The target was an ABM domain-containing protein from a eukaryote.

Target sequence: MGTGVFVTVTVPADKVEEFLKVMEADVKGSRAEKGCQRFDLLDLGDNKFSFYEVYEDADAMAHHKTLPHYKGWADFKAANMDTVGASQTVVKFATAGPFP

Starting nanobody, numbered sequentially along the chain like the target: EVQLVESGGGLVQAGESLRLSCAASGSIFNIDFIGWYRQPPGKQREGVAAITDDGTGNYAESVKGRFAISKANAKNTVYLQMNSLRPEDTAVYYCKVTTMFFGYWGQGTQVTVSS

Here is the predicted structure of the unmutated complex.
């Protein structure tokens, strides 16, 4: 039974290149975590992006938040608190199955 | 439930210092960063400083070198040391805790800097 989040942010045009580098690291690092079942970066257009994340349980999600690639994302939000940070929305969900 | 209480605002003269505190009641998990925002009279709220969970500070260009953000984890408290204050620093200052999921805002504290 998986636990997930669907995150959406809007990124200023002049920050998109940096954002994509940060998220490349976060996606690659997250996909290497034992308890991460899915981590996808989605381009919604108009500099809006979503992350589709699924973890095997709540402990795996908590572990994800302790890692350097997550810290890189948190730091990027802090450095862009008025724009990226302010735009963030999150929907939490459980997987209904089958998954993966 | 998390409540944030700012304190330390007041009226000061240009060039003086103030230290703002933001105390959290309750447990806050999964903090991405804690920030100070300000709303000058007649203007939109703007970011001032942010501190990540590991203690790294980020600052708006207008306050770099004058303001310092710090935290005392054992007390669930974040501080904003404001030095060399200028009249344009006059604003209501708000504390915000940003987690993976939500932001929690304080009520604000007035800072007024007279020339």
């Amino acid at each position: 039974m998986g636990t997930g989040v669907f995150v959406t942010v809007t990124v200023p045009a002049d920050k998109v290149e940096e954002f994509l580098k940060v998220m490349e690291a976060d996606v690659k690092g997250s996909r290497a975590e034992k308890g991460c079942q899915r981590f996808d970066l989605l381009d919604l257009g108009d500099n809006k992006f979503s992350f589709y994340e699924v973890y095997e349980d709540a402990d795996a999600m908590a572990h994800h938040k302790t890692l350097p690639h997550y810290k890189g994302w948190a730091d990027f939000k802090a450095a862009n608190m008025d724009t990226v940070g302010a735009s963030q929305t999150v929907v939490k969900f459980a997987t209904a199955g089958p998954f993966p | 439930e998390v409540q944030l209480v700012e304190s330390g605002g007041g009226l000061v003269q240009a060039g003086e210092s103030l230290r703002l505190s933001c105390a959290a009641s309750g447990s806050i998990f999964n903090i991405d960063f804690i920030g100070w925002y300000r709303q000058p009279p007649g203007k939109q709220r703007e970011g001032v400083a942010a501190i990540t969970d590991d203690g790294t500070g980020n600052y708006a260009e207008s306050v770099k070198g004058r303001f310092a953000i710090s935290k005392a984890n054992a007390k669930n408290t974040v501080y904003l040391q404001m030095n060399s204050l200028r009249p344009e620093d006059t604003a209501v200052y708000y504390c915000k805790v940003t987690t993976m999921f939500f932001g929690y805002w304080g009520q604000g504290t007035q800072v007024t800097v007279s020339s």

Every structure and every verdict on binding below was computed rather than measured.

The first variant combined F29→D in the nanobody's CDR1 with F101→L in CDR3. F29 had no stable contact with the target, while F101 lay against target V5, M61 and K92. The predicted grip tightened, and this variant became the current lead. D29 formed no stable contact either, L101 kept only K92, and the neighbouring binder residue M100 traded target V5 for Y70. A smaller side chain at 101 may have let CDR3 settle differently, though either mutation could have been responsible.

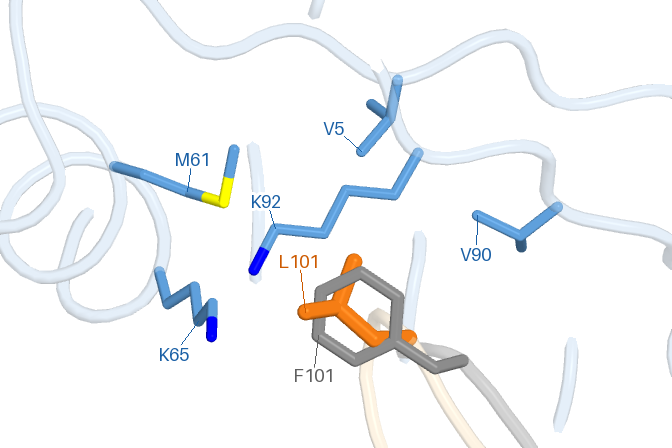
F101→L near target V5, M61 and K92, with the old side chain gray, the new one orange and target residues blue. Throughout, dashed lines are the polar contacts of just the one model drawn; the text follows the consensus of the predictions, so the two can differ.

Next came T52→P in CDR2, where the threonine rested on target D75, and L101→I, where the leucine touched target K92. The model expected binding to fall relative to the current lead. P52 met target A78 instead of D75, and I101 added target V90. Proline may have suited the acidic neighbour less well than threonine's hydroxyl did.

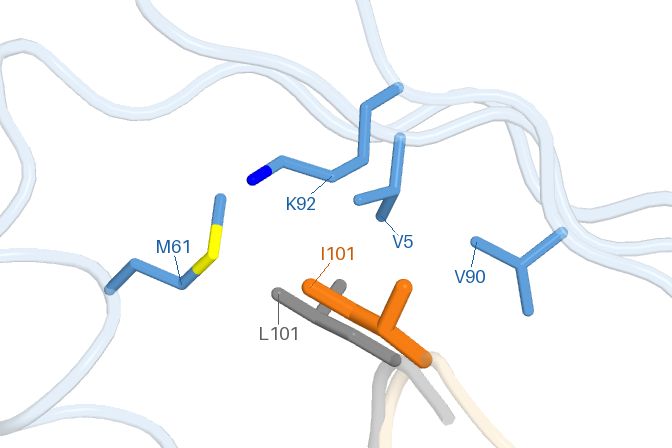
L101→I among target V5, M61, V90 and K92.

One variant joined N30→R, D32→G and F33→E in CDR1 with N58→S in CDR2. N30 had touched target K65. D32 had hydrogen-bonded to target Y70, leaned on A74 and formed a salt bridge with K77. F33 had covered target K77, A78 and M81, and N58 had met A78 and A79. The bottom line was much poorer predicted binding, with no reliable placement of the nanobody. Removing D32's polar bonds while putting a charge on a nonpolar patch probably cost too much.

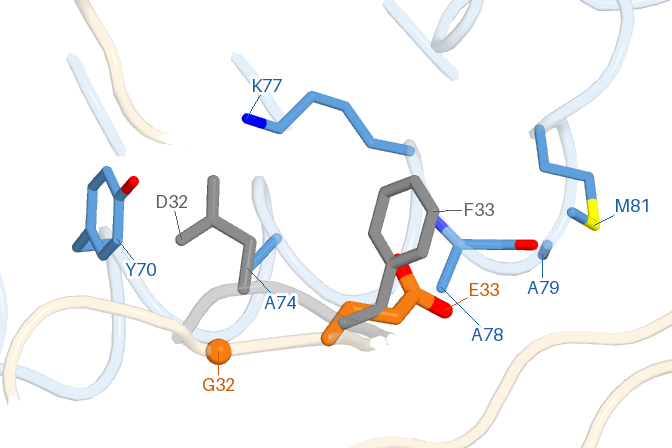
F33→E and D32→G laid onto the earlier pose, near target Y70, A74, K77, A78 and M81.

A50→Y replaced a small CDR2 residue tucked against target M81, while L101→I again changed the contact with target K92. The modelled grip loosened sharply, and the binding position became uncertain. Since I101 had earlier been compatible with a defined complex, the likelier culprit was a tyrosine too large for the space beside the target helix.

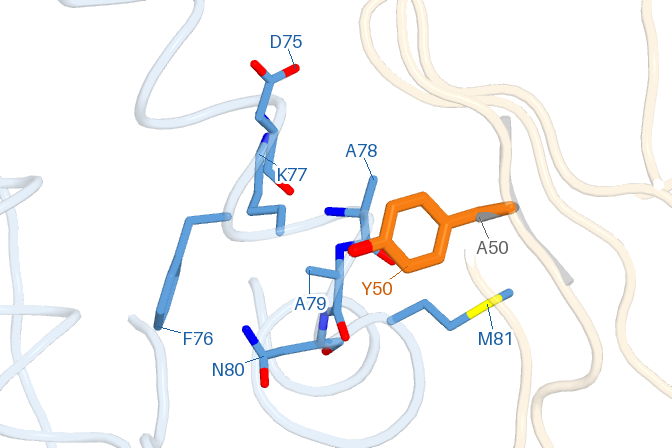
A50→Y laid onto the earlier pose, beside target D75 to M81.

D32→E lengthened the acid that bonded to target Y70 and K77, and L101→M altered the side chain on target K92. The model expected binding to fall steeply and could not place the nanobody with confidence. Glutamate kept the charge, so exact reach may have mattered at 32, although the methionine could also have contributed.

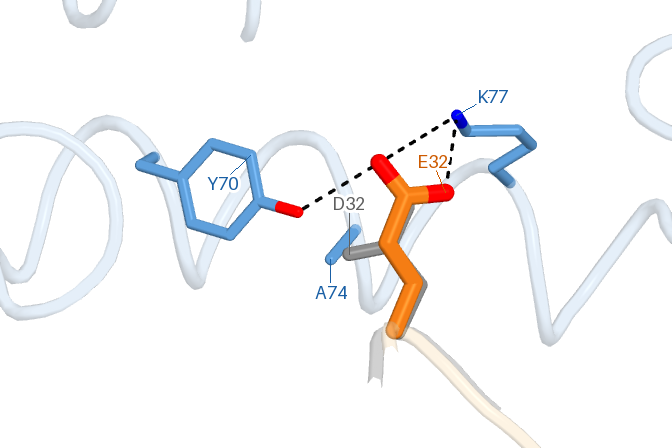
D32→E beside target Y70, A74 and K77.

N30→H and D32→Q were tried with M100→I and L101→Y. The CDR1 pair had engaged target K65, Y70, A74 and K77. In CDR3, M100 had nestled against target M61, K65 and Y70, and L101 against K92. The net prediction was far poorer binding, without a dependable complex. Glutamine could not form the salt bridge, and branched isoleucine may have fitted less well than flexible methionine.

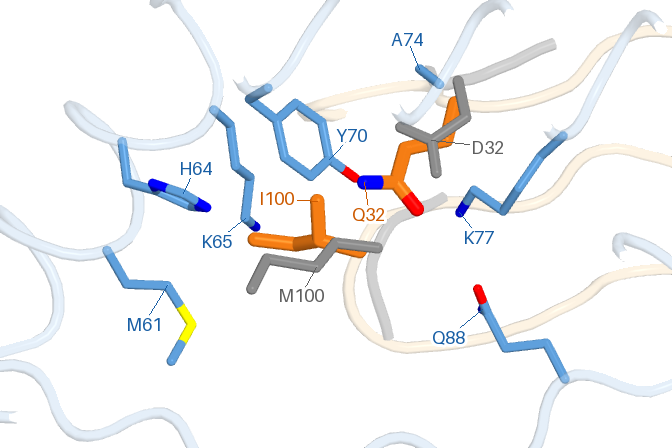
M100→I and D32→Q laid onto the earlier pose, near target M61, K65, Y70 and K77.

Two CDR3 mutations followed: T98→I, at a residue that grazed target K77, and L101→F, which put the original ring in place of the leucine on target K92. The predicted grip loosened. I98 brushed target Q88, F101 regained target V5 and M61, and binder Y37 gained a hydrogen bond to the backbone of target M81. These added contacts did not explain the loss, though it agreed with the first variant in suggesting a preference for leucine at 101.

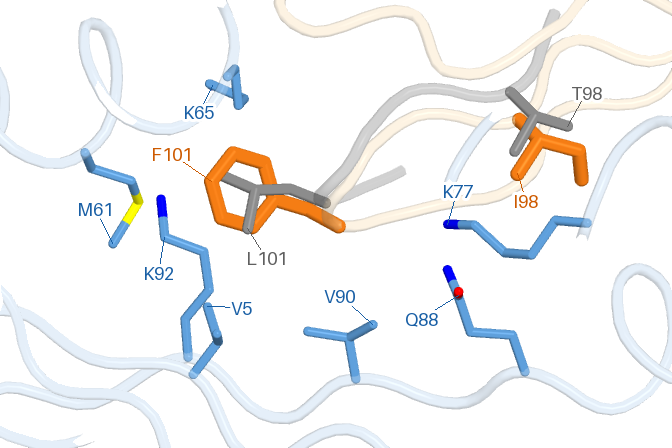
L101→F and T98→I with target V5, M61, K77, Q88 and K92.

In CDR2, D54→G was paired with N58→H. D54 had no lasting target contact in the current lead, and N58 sat on target A78 and A79. The model expected binding to rise, and both mutations were carried forward. G54 stayed clear of the target, while H58 kept both alanines and added a hydrogen bond to target D75. That bond was a plausible source of the gain, as was removing an acid from the neighbourhood of D75.

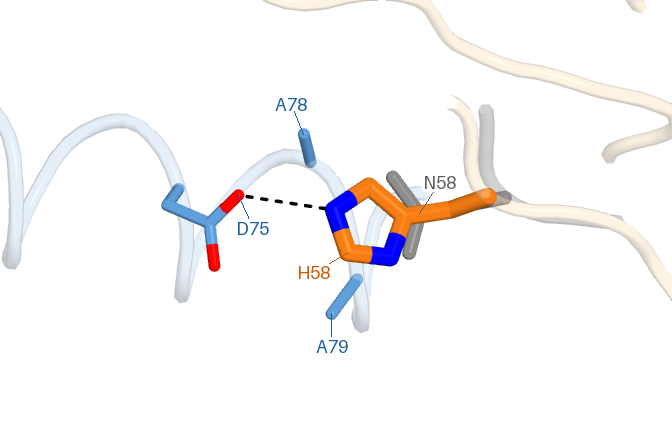
N58→H beside target D75, A78 and A79.

D32→L and F33→M changed the CDR1 residues that bonded to target Y70 and K77 and covered A78 and M81. The computed verdict was much poorer binding, and no convincing arrangement emerged. Leucine resembled aspartate in shape but could make neither polar bond, and methionine lacked the ring's flat face. Either loss might have mattered.

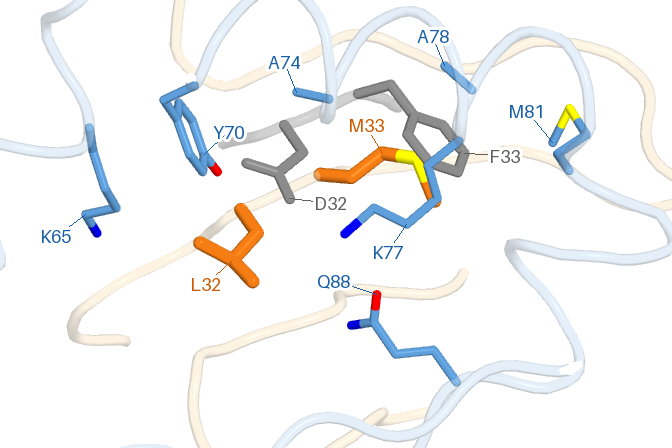
D32→L and F33→M near target Y70, A74, K77, A78 and M81.

D32→Y and M100→Y put aromatic rings at two positions that shared target Y70, with D32 also holding K77 and M100 touching M61 and K65. The predicted grip loosened greatly, leaving the complex poorly defined. Two bulky rings may have crowded Y70, and the acid that paired with K77 was gone.

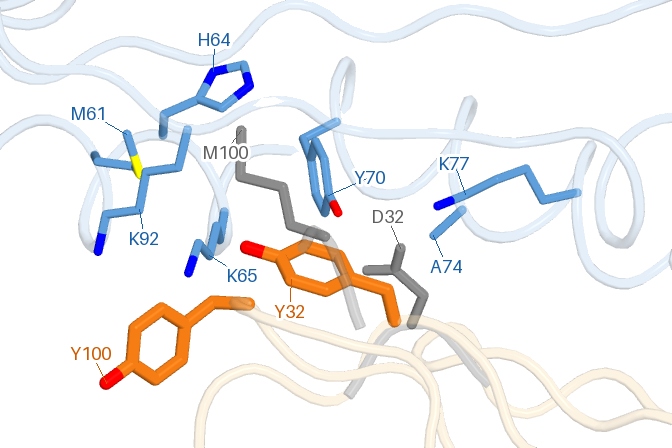
M100→Y and D32→Y laid onto the earlier pose, around target M61, K65, Y70 and K77.

Another variant carried D29→G, F33→L, T56→I and L101→I. In the current lead, D29 formed a salt bridge with target K65 and F33 covered target K77, A78 and M81. T56 in CDR2 only skimmed target D75, as L101 did V5, V90 and K92. The model expected binding to drop heavily and found no trustworthy placement. The lost charge pair and smaller side chain at 33 seemed likelier causes than changes to the glancing contacts.

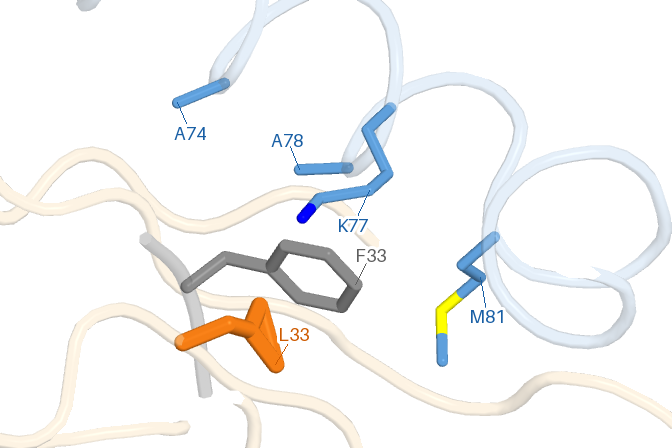
F33→L against target A74, K77, A78 and M81.

N30→P, at the contact with target K65, came with H58→F, at the hydrogen bond to target D75. On balance, predicted binding was poorer. P30 still touched K65, and F58 lay against target D75, A78 and A79 without the hydrogen bond. This suggested that histidine's polar ring mattered beyond its bulk, though proline may also have strained CDR1.

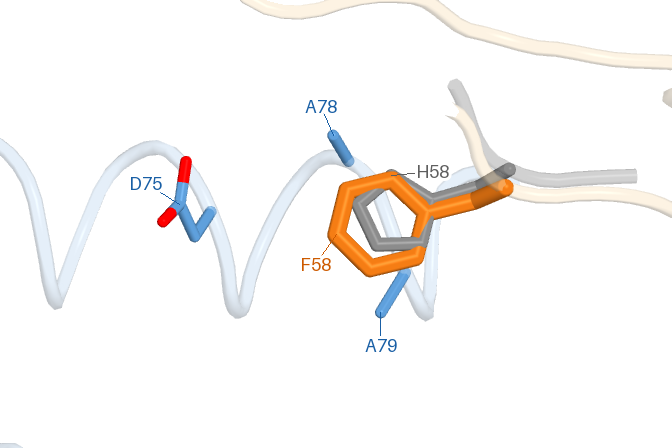
H58→F beside target D75, A78 and A79.

N30→D changed the same neighbour of target K65, alongside I31→V at a CDR1 position without a stable target contact. The modelled grip tightened, and the variant became the current lead. D30 formed a salt bridge with K65, while V31 remained out of contact. Adding a complementary charge with almost no change of shape was the likeliest explanation.

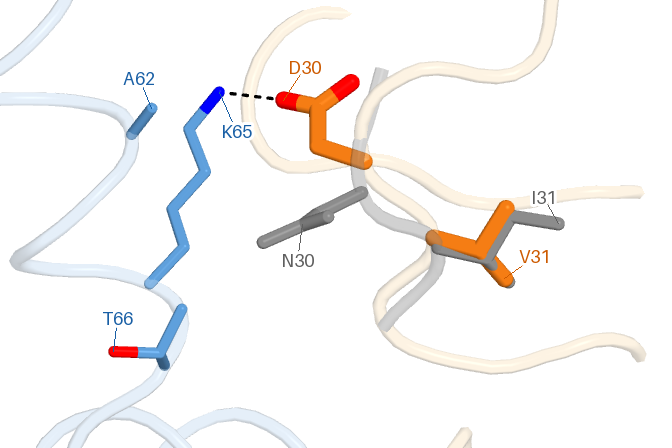
N30→D and I31→V near target A62, K65 and T66.

D30→N and G35→P in CDR1 were combined with T52→S and D53→E in CDR2. D30 had paired with target K65 and T52 had rested on D75, whereas G35 and D53 had only marginal contact with target M81 and K71, respectively. The model expected binding to fall a long way, with no settled position for the nanobody. Earlier leads had tolerated N30, so the lost salt bridge seemed insufficient as a cause. Proline may have distorted the strand at 35.

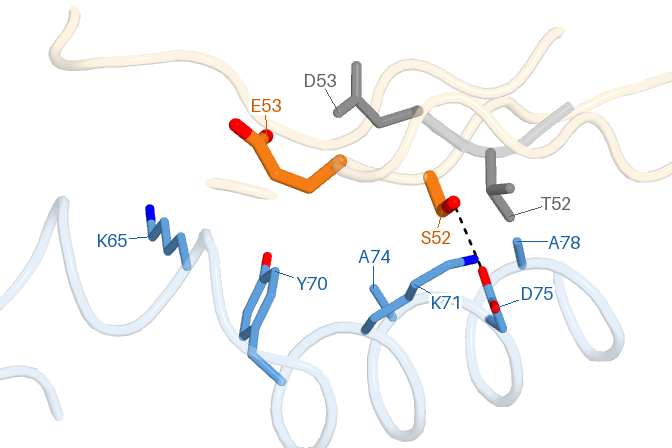
T52→S and D53→E near target K71, A74, D75 and A78.

T52→V and T56→W altered two CDR2 threonines beside target D75, the first in firm contact and the second just reaching it. The bottom line was far poorer predicted binding and an unresolved complex. Both hydroxyls were gone and tryptophan added considerable bulk, which may have left the target's acid in cramped, nonpolar surroundings.

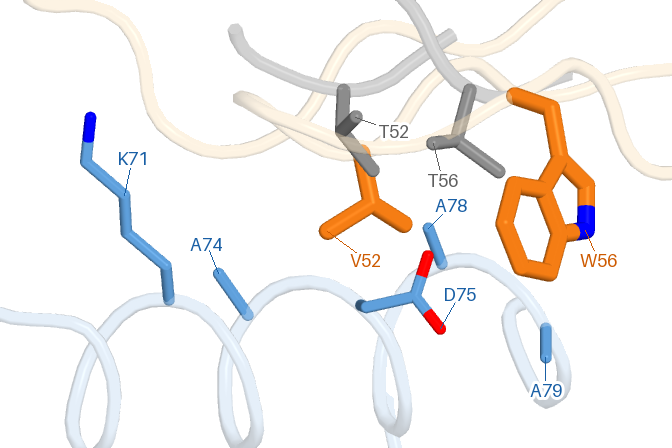
T52→V and T56→W laid onto the earlier pose, near target K71, D75 and A78.

D32→S shortened the partner of target Y70 and K77, while L101→M replaced a leucine in light contact with target V5, V90 and K92. The predicted grip loosened markedly, and the model offered no credible placement. Serine could hydrogen-bond but could not balance the lysine's charge. Methionine at 101 had appeared only alongside changes at 32, so its own effect remained unknown.

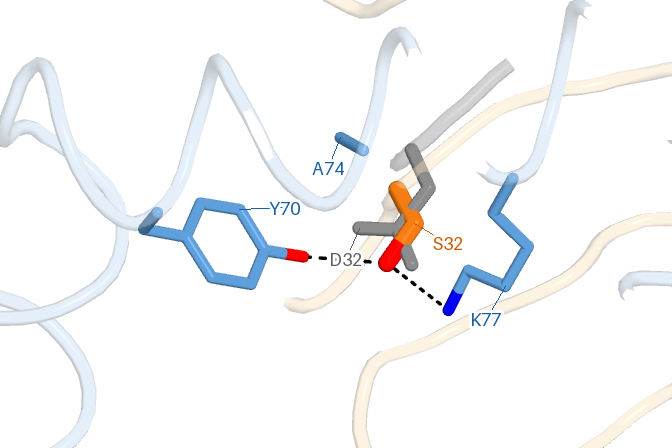
D32→S beside target Y70, A74 and K77.

F33→W enlarged the ring on target K77, A78 and M81, and L101→H changed the residue skimming target V5, V90 and K92. The model expected binding to fall sharply. W33 lost A78 and reached target G85, while H101 touched K92. Binder Y37 and K96 gained hydrogen bonds to the backbone of target M81 and G85, but binder D32 left target A74, H58 lost its bond to D75, and M100 left Y70. The larger ring may have shifted the nanobody away from several established contacts at once.

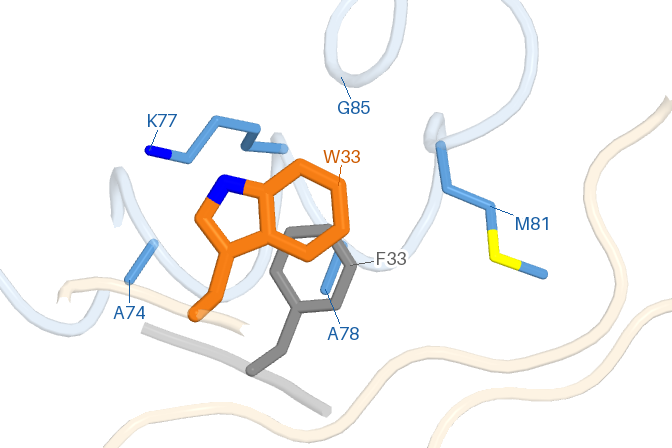
F33→W among target A74, K77, A78, M81 and G85.

I28→L and I34→V in CDR1 came with D53→S in CDR2 and F102→N in CDR3. Of the old residues, only D53 reached the target, grazing K71. The net prediction was improved binding, and all four mutations entered the current lead. None of the new residues made a stable target contact, so contacts did not explain the gain. An indirect effect on loop shape was possible.

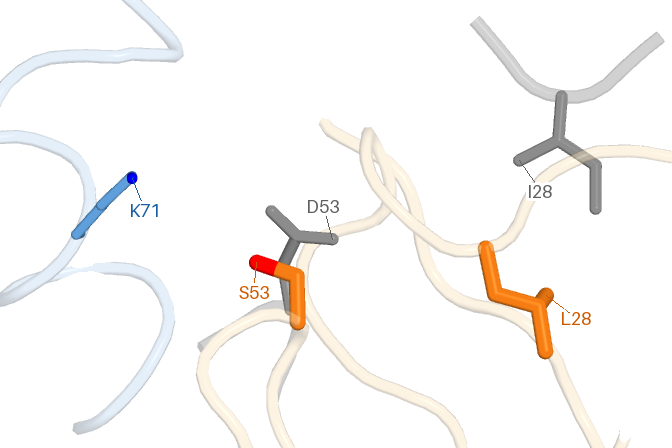
D53→S and I28→L, shown with target K71.

G35→Q added a side chain where CDR1 just brushed target M81, and L101→P replaced the leucine on target K92. The modelled grip loosened drastically, and the nanobody had no well-defined position. Glutamine may have crowded M81, or proline may have bent CDR3 out of shape.

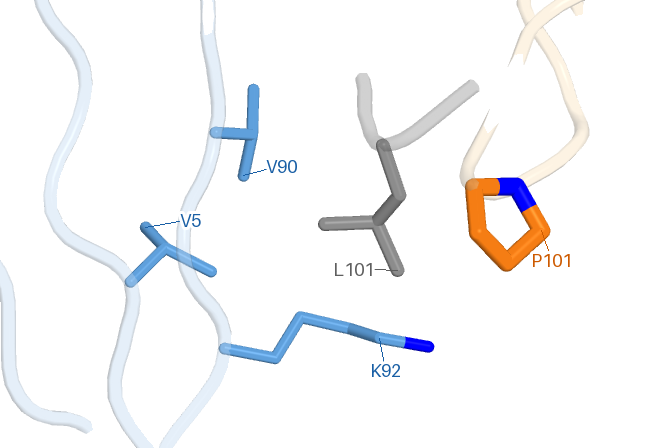
L101→P laid onto the earlier pose, near target V5, V90 and K92.

The best design was therefore the lead carrying I28→L, F29→D, N30→D, I31→V, I34→V, D53→S, D54→G, N58→H, F101→L and F102→N. It was predicted to bind far better than the starting nanobody, with a confidently modelled interface.

Final sequence: EVQLVESGGGLVQAGESLRLSCAASGSLDDVDFVGWYRQPPGKQREGVAAITSGGTGHYAESVKGRFAISKANAKNTVYLQMNSLRPEDTAVYYCKVTTMLNGYWGQGTQVTVSS

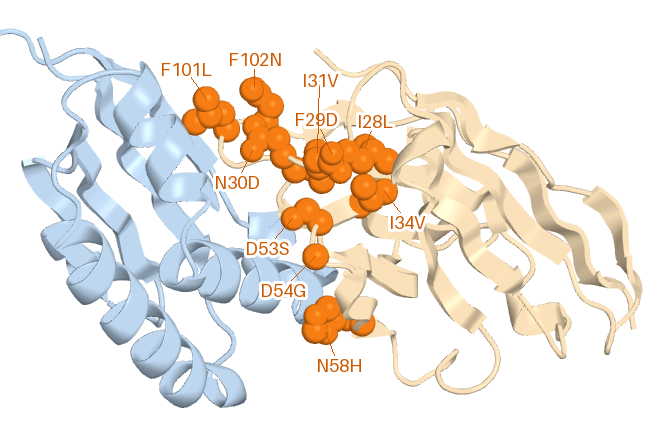
The whole final complex, with the target pale blue, the nanobody pale orange and side chains that differ from the start as orange spheres.

The predictions favored short acids facing the target's helical lysines: binder D30 for K65, and binder D32 for K77 and the hydrogen bond to Y70. The nonpolar patch at target A78 and M81 suited phenylalanine at binder 33 and a small alanine at 50, supported by framework Y37, with the backbone of binder G47 bonding to target D82. Target D75 was best served by compact polar partners, threonine at binder 52 and histidine at 58. In CDR3, the favored pair was flexible M100 against target M61, K65 and Y70, and modestly sized L101 against K92.

Every variant that replaced binder D32, F33 or G35 had much poorer predicted binding, as did those with tyrosine at 50 or tryptophan at 56. Because mutations always came in groups, these were warnings about positions rather than separate verdicts on each. Overall, the predictions favored matched charges and a close fit, and disfavored extra bulk against the helices, nonpolar replacements around target D75, and prolines at the interface.